Designing a minibinder for a Mycobacteroides DUF3558 protein

How can one small protein satisfy a surface that mixes charged side chains, exposed backbone and nonpolar patches? This site on the DUF3558 domain-containing protein from Mycobacteroides poses that problem: a binder must cover the greasy parts while finding partners for the polar groups it hides from water.

Target sequence: MAYTAEEIRSWGVDPSKVEDTATRGLEYRGCVWTADGWAIEQGVINNPISDYLNTPVYPGSRAEKIGGLDGVVYQSPATGDSMCTAALPSQQATVHVIVSIYNEKRGRKAAPDLCAKAVEVATFVATKLPK

Starting binder: NFDVKIEGNLVTIYFKKTGETFNVPKSDLLAKVHEYYKKDDEDPTMDNLLLWRAFVGVHEYVLIMELKQ

Every structure and outcome here comes from computation, with nothing measured at the bench. Each mutant is built from and compared with the working design, the best binder so far. Mutations always lie in the binder, and the partners they contact belong to the target.

Q: How do Leu30Ser in the first helix and Glu60His and Leu67Tyr in the second fare together?

A: The mutant underperforms in silico. Ser30 loses leucine's contact with target Ala78, and His60 keeps a hydrogen bond to Ser76 but loses the one to Tyr58. These losses may outweigh Tyr67's added contact with Thr55, though no mutation is isolated.

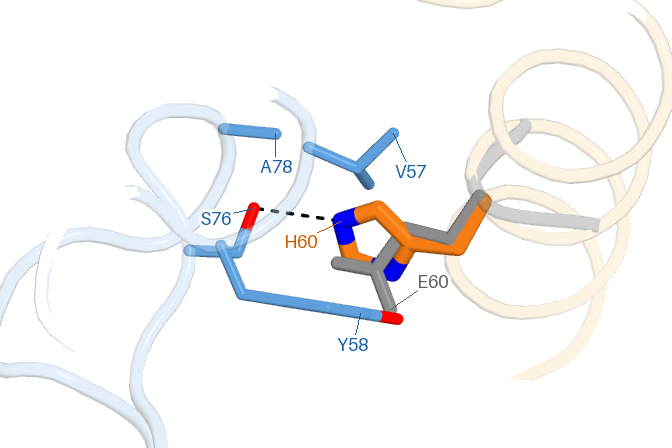
Glu60His near target Tyr58 and Ser76, with the old side chain gray, the new one orange and target residues blue. The close-ups each come from a single predicted structure, whose polar contacts are dashed; the description keeps to bonds found in a majority of the models.

Q: What follows from Val4Asp in the first strand with Val56Ile in the second helix?

A: Predicted performance is about unchanged. Asp4 trades valine's contacts with target Thr23, Arg24 and Leu26 for a hydrogen bond to the Gly25 backbone. Ile56, still nonpolar, lies against Thr79 and Met83 as valine does. Neither is kept.

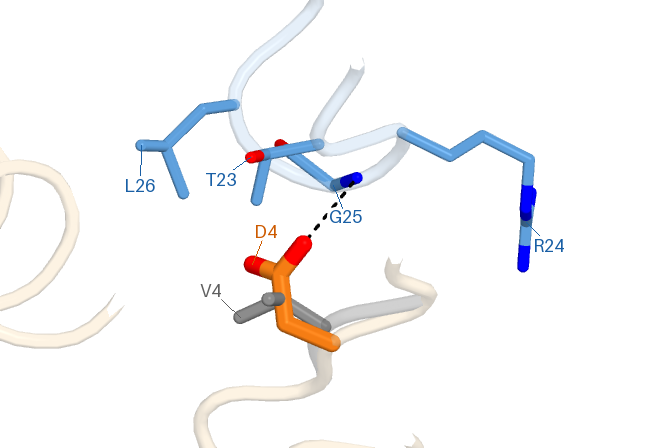
Val4Asp beside target Thr23, Arg24, Gly25 and Leu26.

Q: What does Arg53Trp do in the second helix?

A: It ties with the working design in silico. Arginine's salt bridge to target Glu41 and contact with Met83 give way to packing against Val32 and Ala39 and a hydrogen bond to Ser100. The exchange appears even, and Arg53 stays.

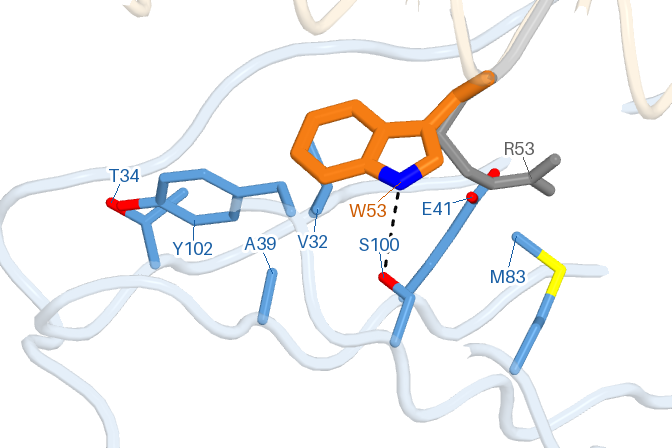
Arg53Trp among target Val32, Ala39, Glu41, Met83 and Ser100.

Q: How does Tyr37Lys in the first helix combine with Tyr61Gln in the second?

A: In silico, the pair outperforms the working design and is carried forward. Lys37 gives up tyrosine's contacts with target Ser82 and Tyr102 but replaces a hydrogen bond to Glu104 with a salt bridge. Gln61 still touches Leu26 and adds a hydrogen bond to Asn47. Either new polar pairing could explain the gain.

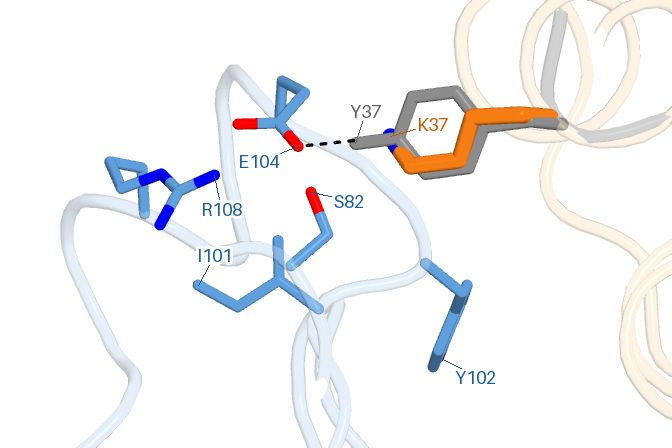
Tyr37Lys near target Ser82, Tyr102 and Glu104.

Q: What about His34Glu with Asp40Tyr, both in the first helix?

A: This mutant underperforms in silico. His34 only grazes target Ala78, and Glu34 has no lasting partner. Tyr40 rests against Tyr102 and Asn103 but loses the backbone hydrogen bond to Asn103. Binder Pro44 also loses both of those neighbors, suggesting a disturbed loop.

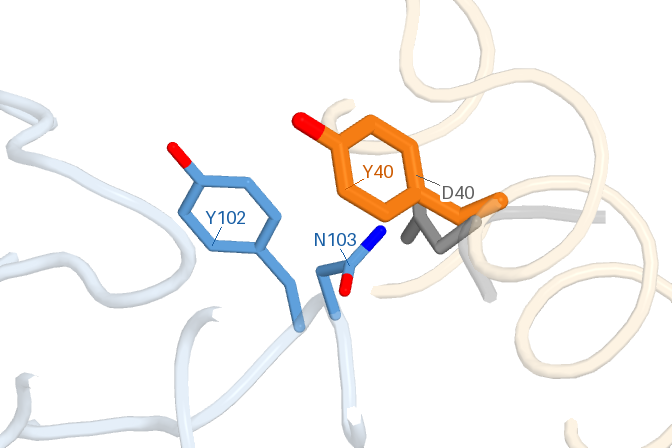
Asp40Tyr beside target Tyr102 and Asn103.

Q: How does Leu49Tyr, in the second helix, compare?

A: It underperforms in silico. Tyr49 retains target Tyr102, reaches Val32 and Ala39, and hydrogen-bonds to Ser100. Elsewhere, however, binder Val33, Asp40 and Glu60 each lose an interaction, so the larger ring may shift the overall fit.

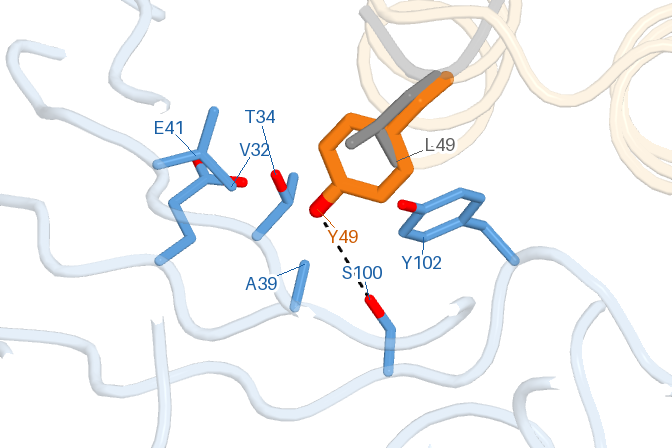
Leu49Tyr among target Val32, Ala39, Ser100 and Tyr102.

Q: Does Leu67Ile, near the end of the second helix, change anything?

A: The computed result is level, so Leu67 stays. Leucine touches target Pro56 and Val57, whereas its isomer touches only Pro56, which suggests that the Val57 contact matters little.

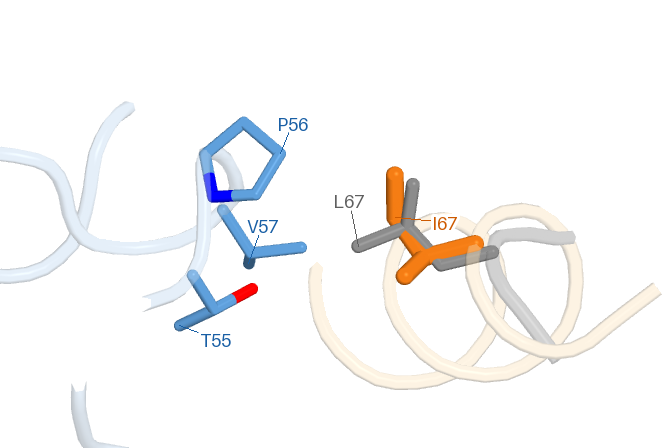
Leu67Ile beside target Thr55, Pro56 and Val57.

Q: What comes of Glu60Lys, Leu63Asp and Leu67Phe along that helix?

A: Together they underperform in silico. Lys60 loses the hydrogen bonds to target Tyr58 and Ser76, whose hydroxyls can donate to glutamate but not to charged lysine. Asp63 all but abandons leucine's contact with nonpolar Val57, while Phe67 keeps Pro56 and Val57. The first two mutations are plausible causes but cannot be separated.

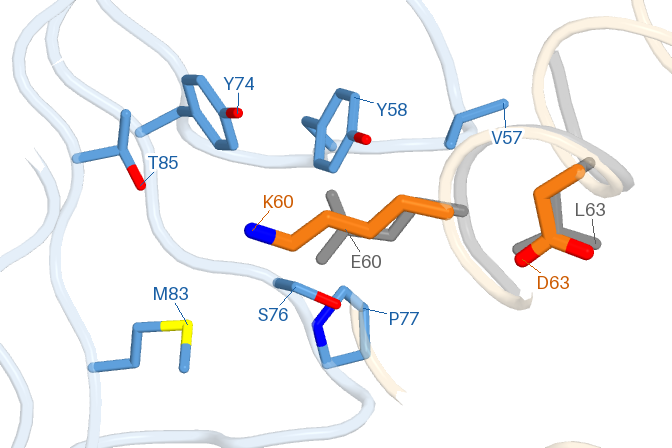
Glu60Lys and Leu63Asp near target Val57, Tyr58 and Ser76.

Q: What is the effect of Phe2Tyr in the first strand?

A: The mutant matches the working design in silico and is not kept. Tyr2 adds target Thr21 to the existing Thr23 contact. Its hydrogen bonds to Ala22 and Arg24 persist, as they involve only backbone atoms.

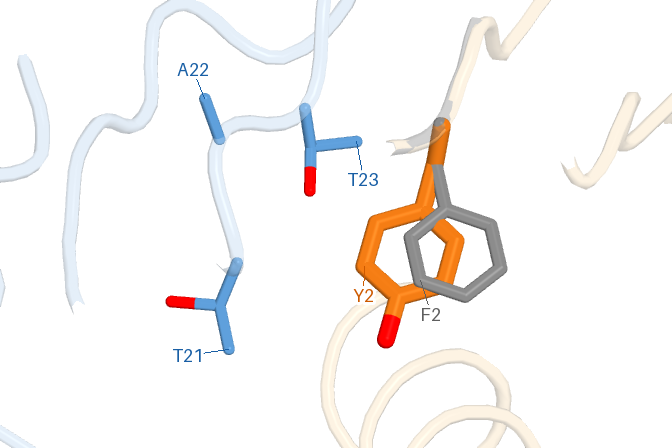
Phe2Tyr beside target Thr21, Ala22 and Thr23.

Q: How do Leu50Phe and Ile64Val fare in the second helix?

A: They underperform in silico. Phe50 meets target Glu19 as leucine does, but binder Lys17 loses its salt bridge to that glutamate. The shorter Val64 keeps Asp51 and Val57 yet no longer reaches Tyr52. Either loss might be responsible.

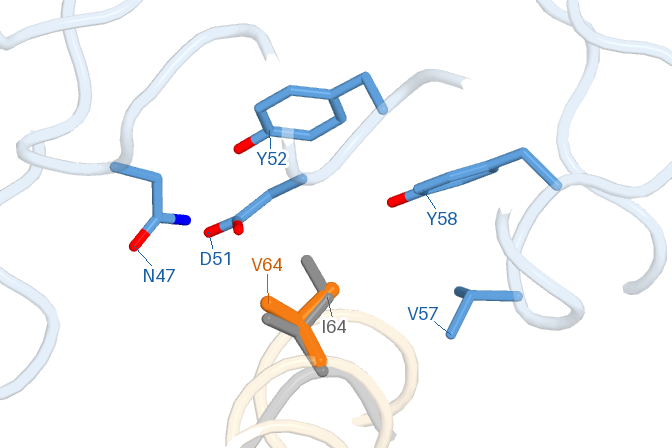
Ile64Val near target Asp51, Tyr52 and Val57.

Q: What does Asp40Phe do alone?

A: In silico, it underperforms the working design. Phe40 still touches target Tyr102 but lacks the backbone hydrogen bond to Asn103, and binder Trp52 loses target Ile101. An aromatic ring may be too bulky here.

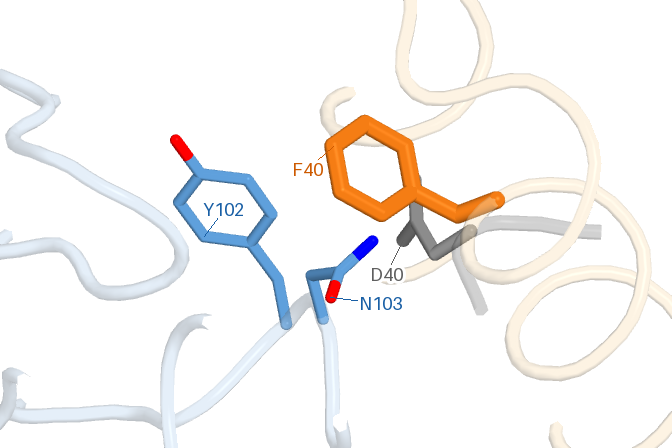
Asp40Phe beside target Tyr102 and Asn103.

Q: How does Val4Met, in the first strand, compare?

A: The prediction hardly moves, and Val4 stays. Methionine drops the contact with target Thr23 but preserves the backbone hydrogen bond to Arg24 and the packing against Leu26. This position appears tolerant.

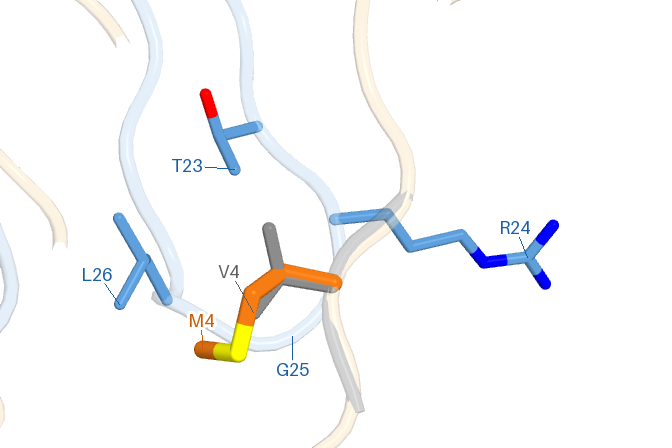
Val4Met beside target Thr23, Arg24 and Leu26.

Q: What happens with His34Ile and Asp40Ile together?

A: They draw level in silico and are set aside. Ile34 loses histidine's faint touch on target Ala78. Ile40 keeps Tyr102 but forfeits the backbone hydrogen bond to Asn103, so losing that bond alone probably does not explain the aromatic mutants' results.

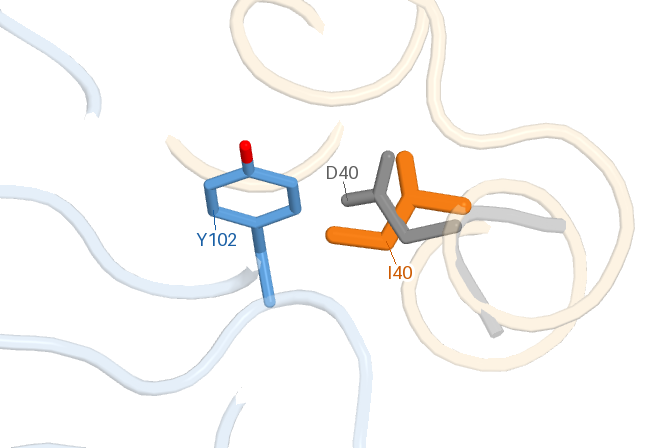
Asp40Ile beside target Tyr102.

Q: What about Leu50Arg with Leu67Trp in the second helix?

A: Computed performance is about the same, and neither is kept. Arg50 adds a salt bridge to target Glu19 and a hydrogen bond to the Asp20 backbone, while Trp67 keeps Pro56 and swaps Val57 for Thr55. Binder Asn1 loses its hydrogen bonds to target Asp20 and Ala22, perhaps cancelling the gains.

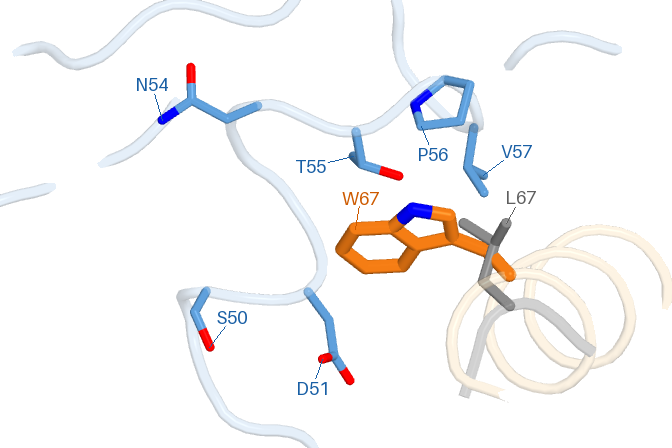
Leu67Trp near target Thr55, Pro56 and Val57.

Q: What does Asp41Asn do at the end of the first helix?

A: It outperforms in silico and joins the working design. Its own contacts offer no explanation, since both residues hydrogen-bond to target Asn103 and the Glu104 backbone. Removing a negative charge beside Glu104 may ease repulsion. Binder Lys37 also gains hydrogen bonds to target Ser82 and the Ile101 backbone.

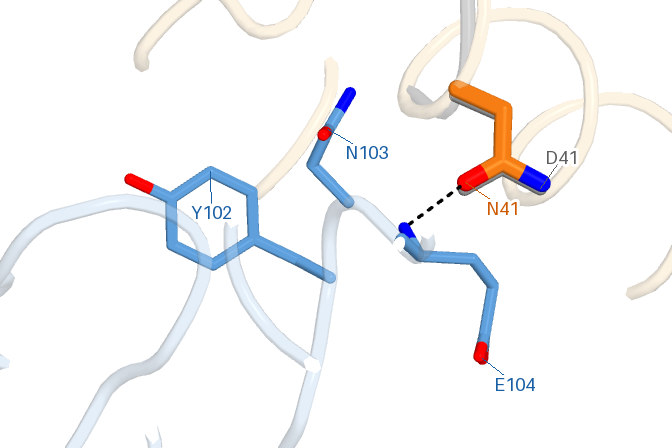
Asp41Asn beside target Tyr102, Asn103 and Glu104.

Q: How do Asn1Met at the amino terminus, Asp40Ala in the first helix and Pro44Asp in the following loop fare?

A: The trio outperforms in silico and is carried forward. Met1 loses hydrogen bonds to target Glu19 and Asp20, keeps the backbone pairing with Ala22 and gains contact with Thr21. Ala40 retains Tyr102 but not the bond to Asn103. Asp44 preserves proline's contacts and adds a hydrogen bond to Asn103 and a salt bridge to Arg106. That charge pair is a plausible contributor, though no mutant isolates it.

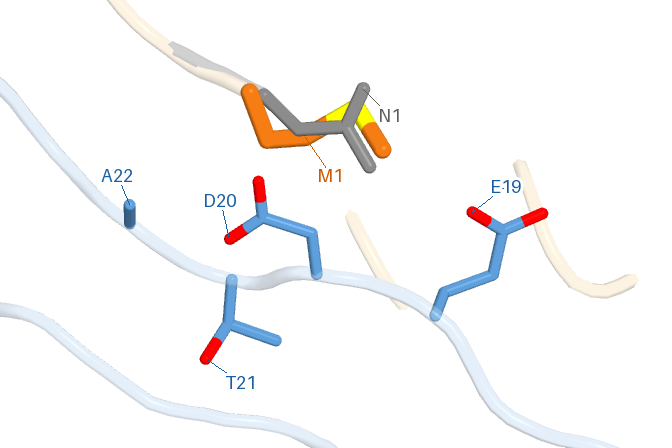
Asn1Met near target Glu19, Asp20, Thr21 and Ala22.

Q: What follows from Met1Gln?

A: The two designs are comparable in silico, so Met1 stays. Gln1 restores hydrogen bonds to target Glu19 and the Asp20 backbone, while binder Val33 and Glu60 lose some packing. Such bonds at a chain end may gain little over bonds to water.

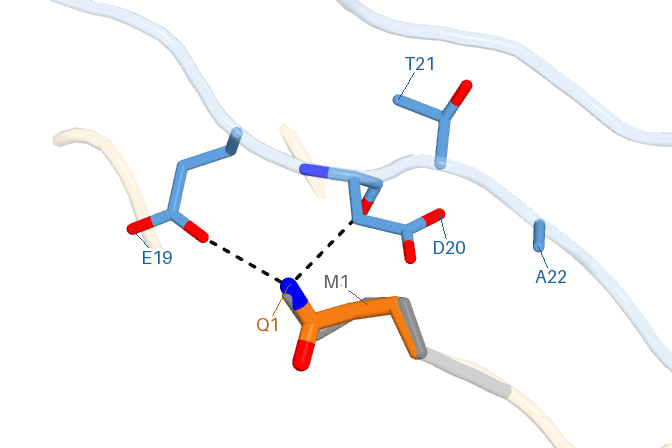
Met1Gln near target Glu19, Asp20, Thr21 and Ala22.

The best design overall carries Asn1Met, Tyr37Lys, Asp40Ala, Asp41Asn, Pro44Asp and Tyr61Gln. It outperforms the starting binder by a wide margin in silico, and its interface is predicted with confidence.

Final binder: MFDVKIEGNLVTIYFKKTGETFNVPKSDLLAKVHEYKKKANEDDTMDNLLLWRAFVGVHEQVLIMELKQ

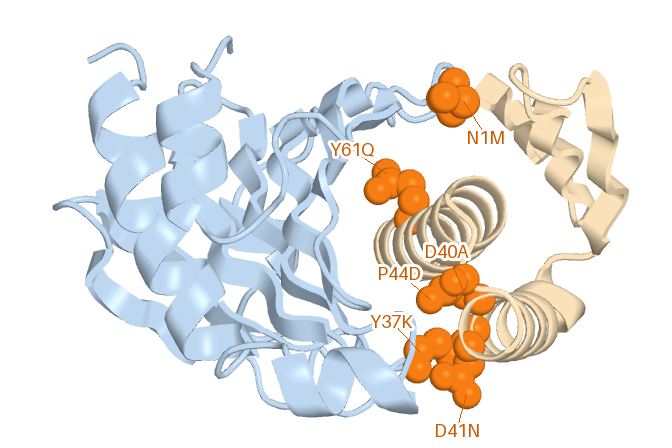
The final complex, with the target pale blue, the binder pale orange and side chains that differ from the start as orange spheres.

The predictions favor a binder that pairs its first strand with the backbone of target Ala22 and Arg24 and lays its second helix across the nonpolar patches. Binder Leu49, Trp52 and Val56 together cover target Tyr102, Met83 and Thr79, although Trp52 is never varied. Binder Leu63, Ile64 and Leu67 cover the patch around target Val57.

Around that core, the predictions favor matched polar groups: Glu60 for the hydroxyls of target Tyr58 and Ser76, Gln61 for target Asn47, Lys37 and neutral Asn41 beside target Glu104, and Asp44 for target Arg106. Among the retained mutations, only Asp41Asn is tested alone. Binder positions 2, 4 and 53 tolerate the alternatives tried, as does position 1.

The predictions argue against aromatic rings at binder position 40, tyrosine at 49 and a negative charge at 41. Less certainly, because the evidence comes from combined mutations, they also discourage replacing Glu60, charging Leu63 or shortening Ile64.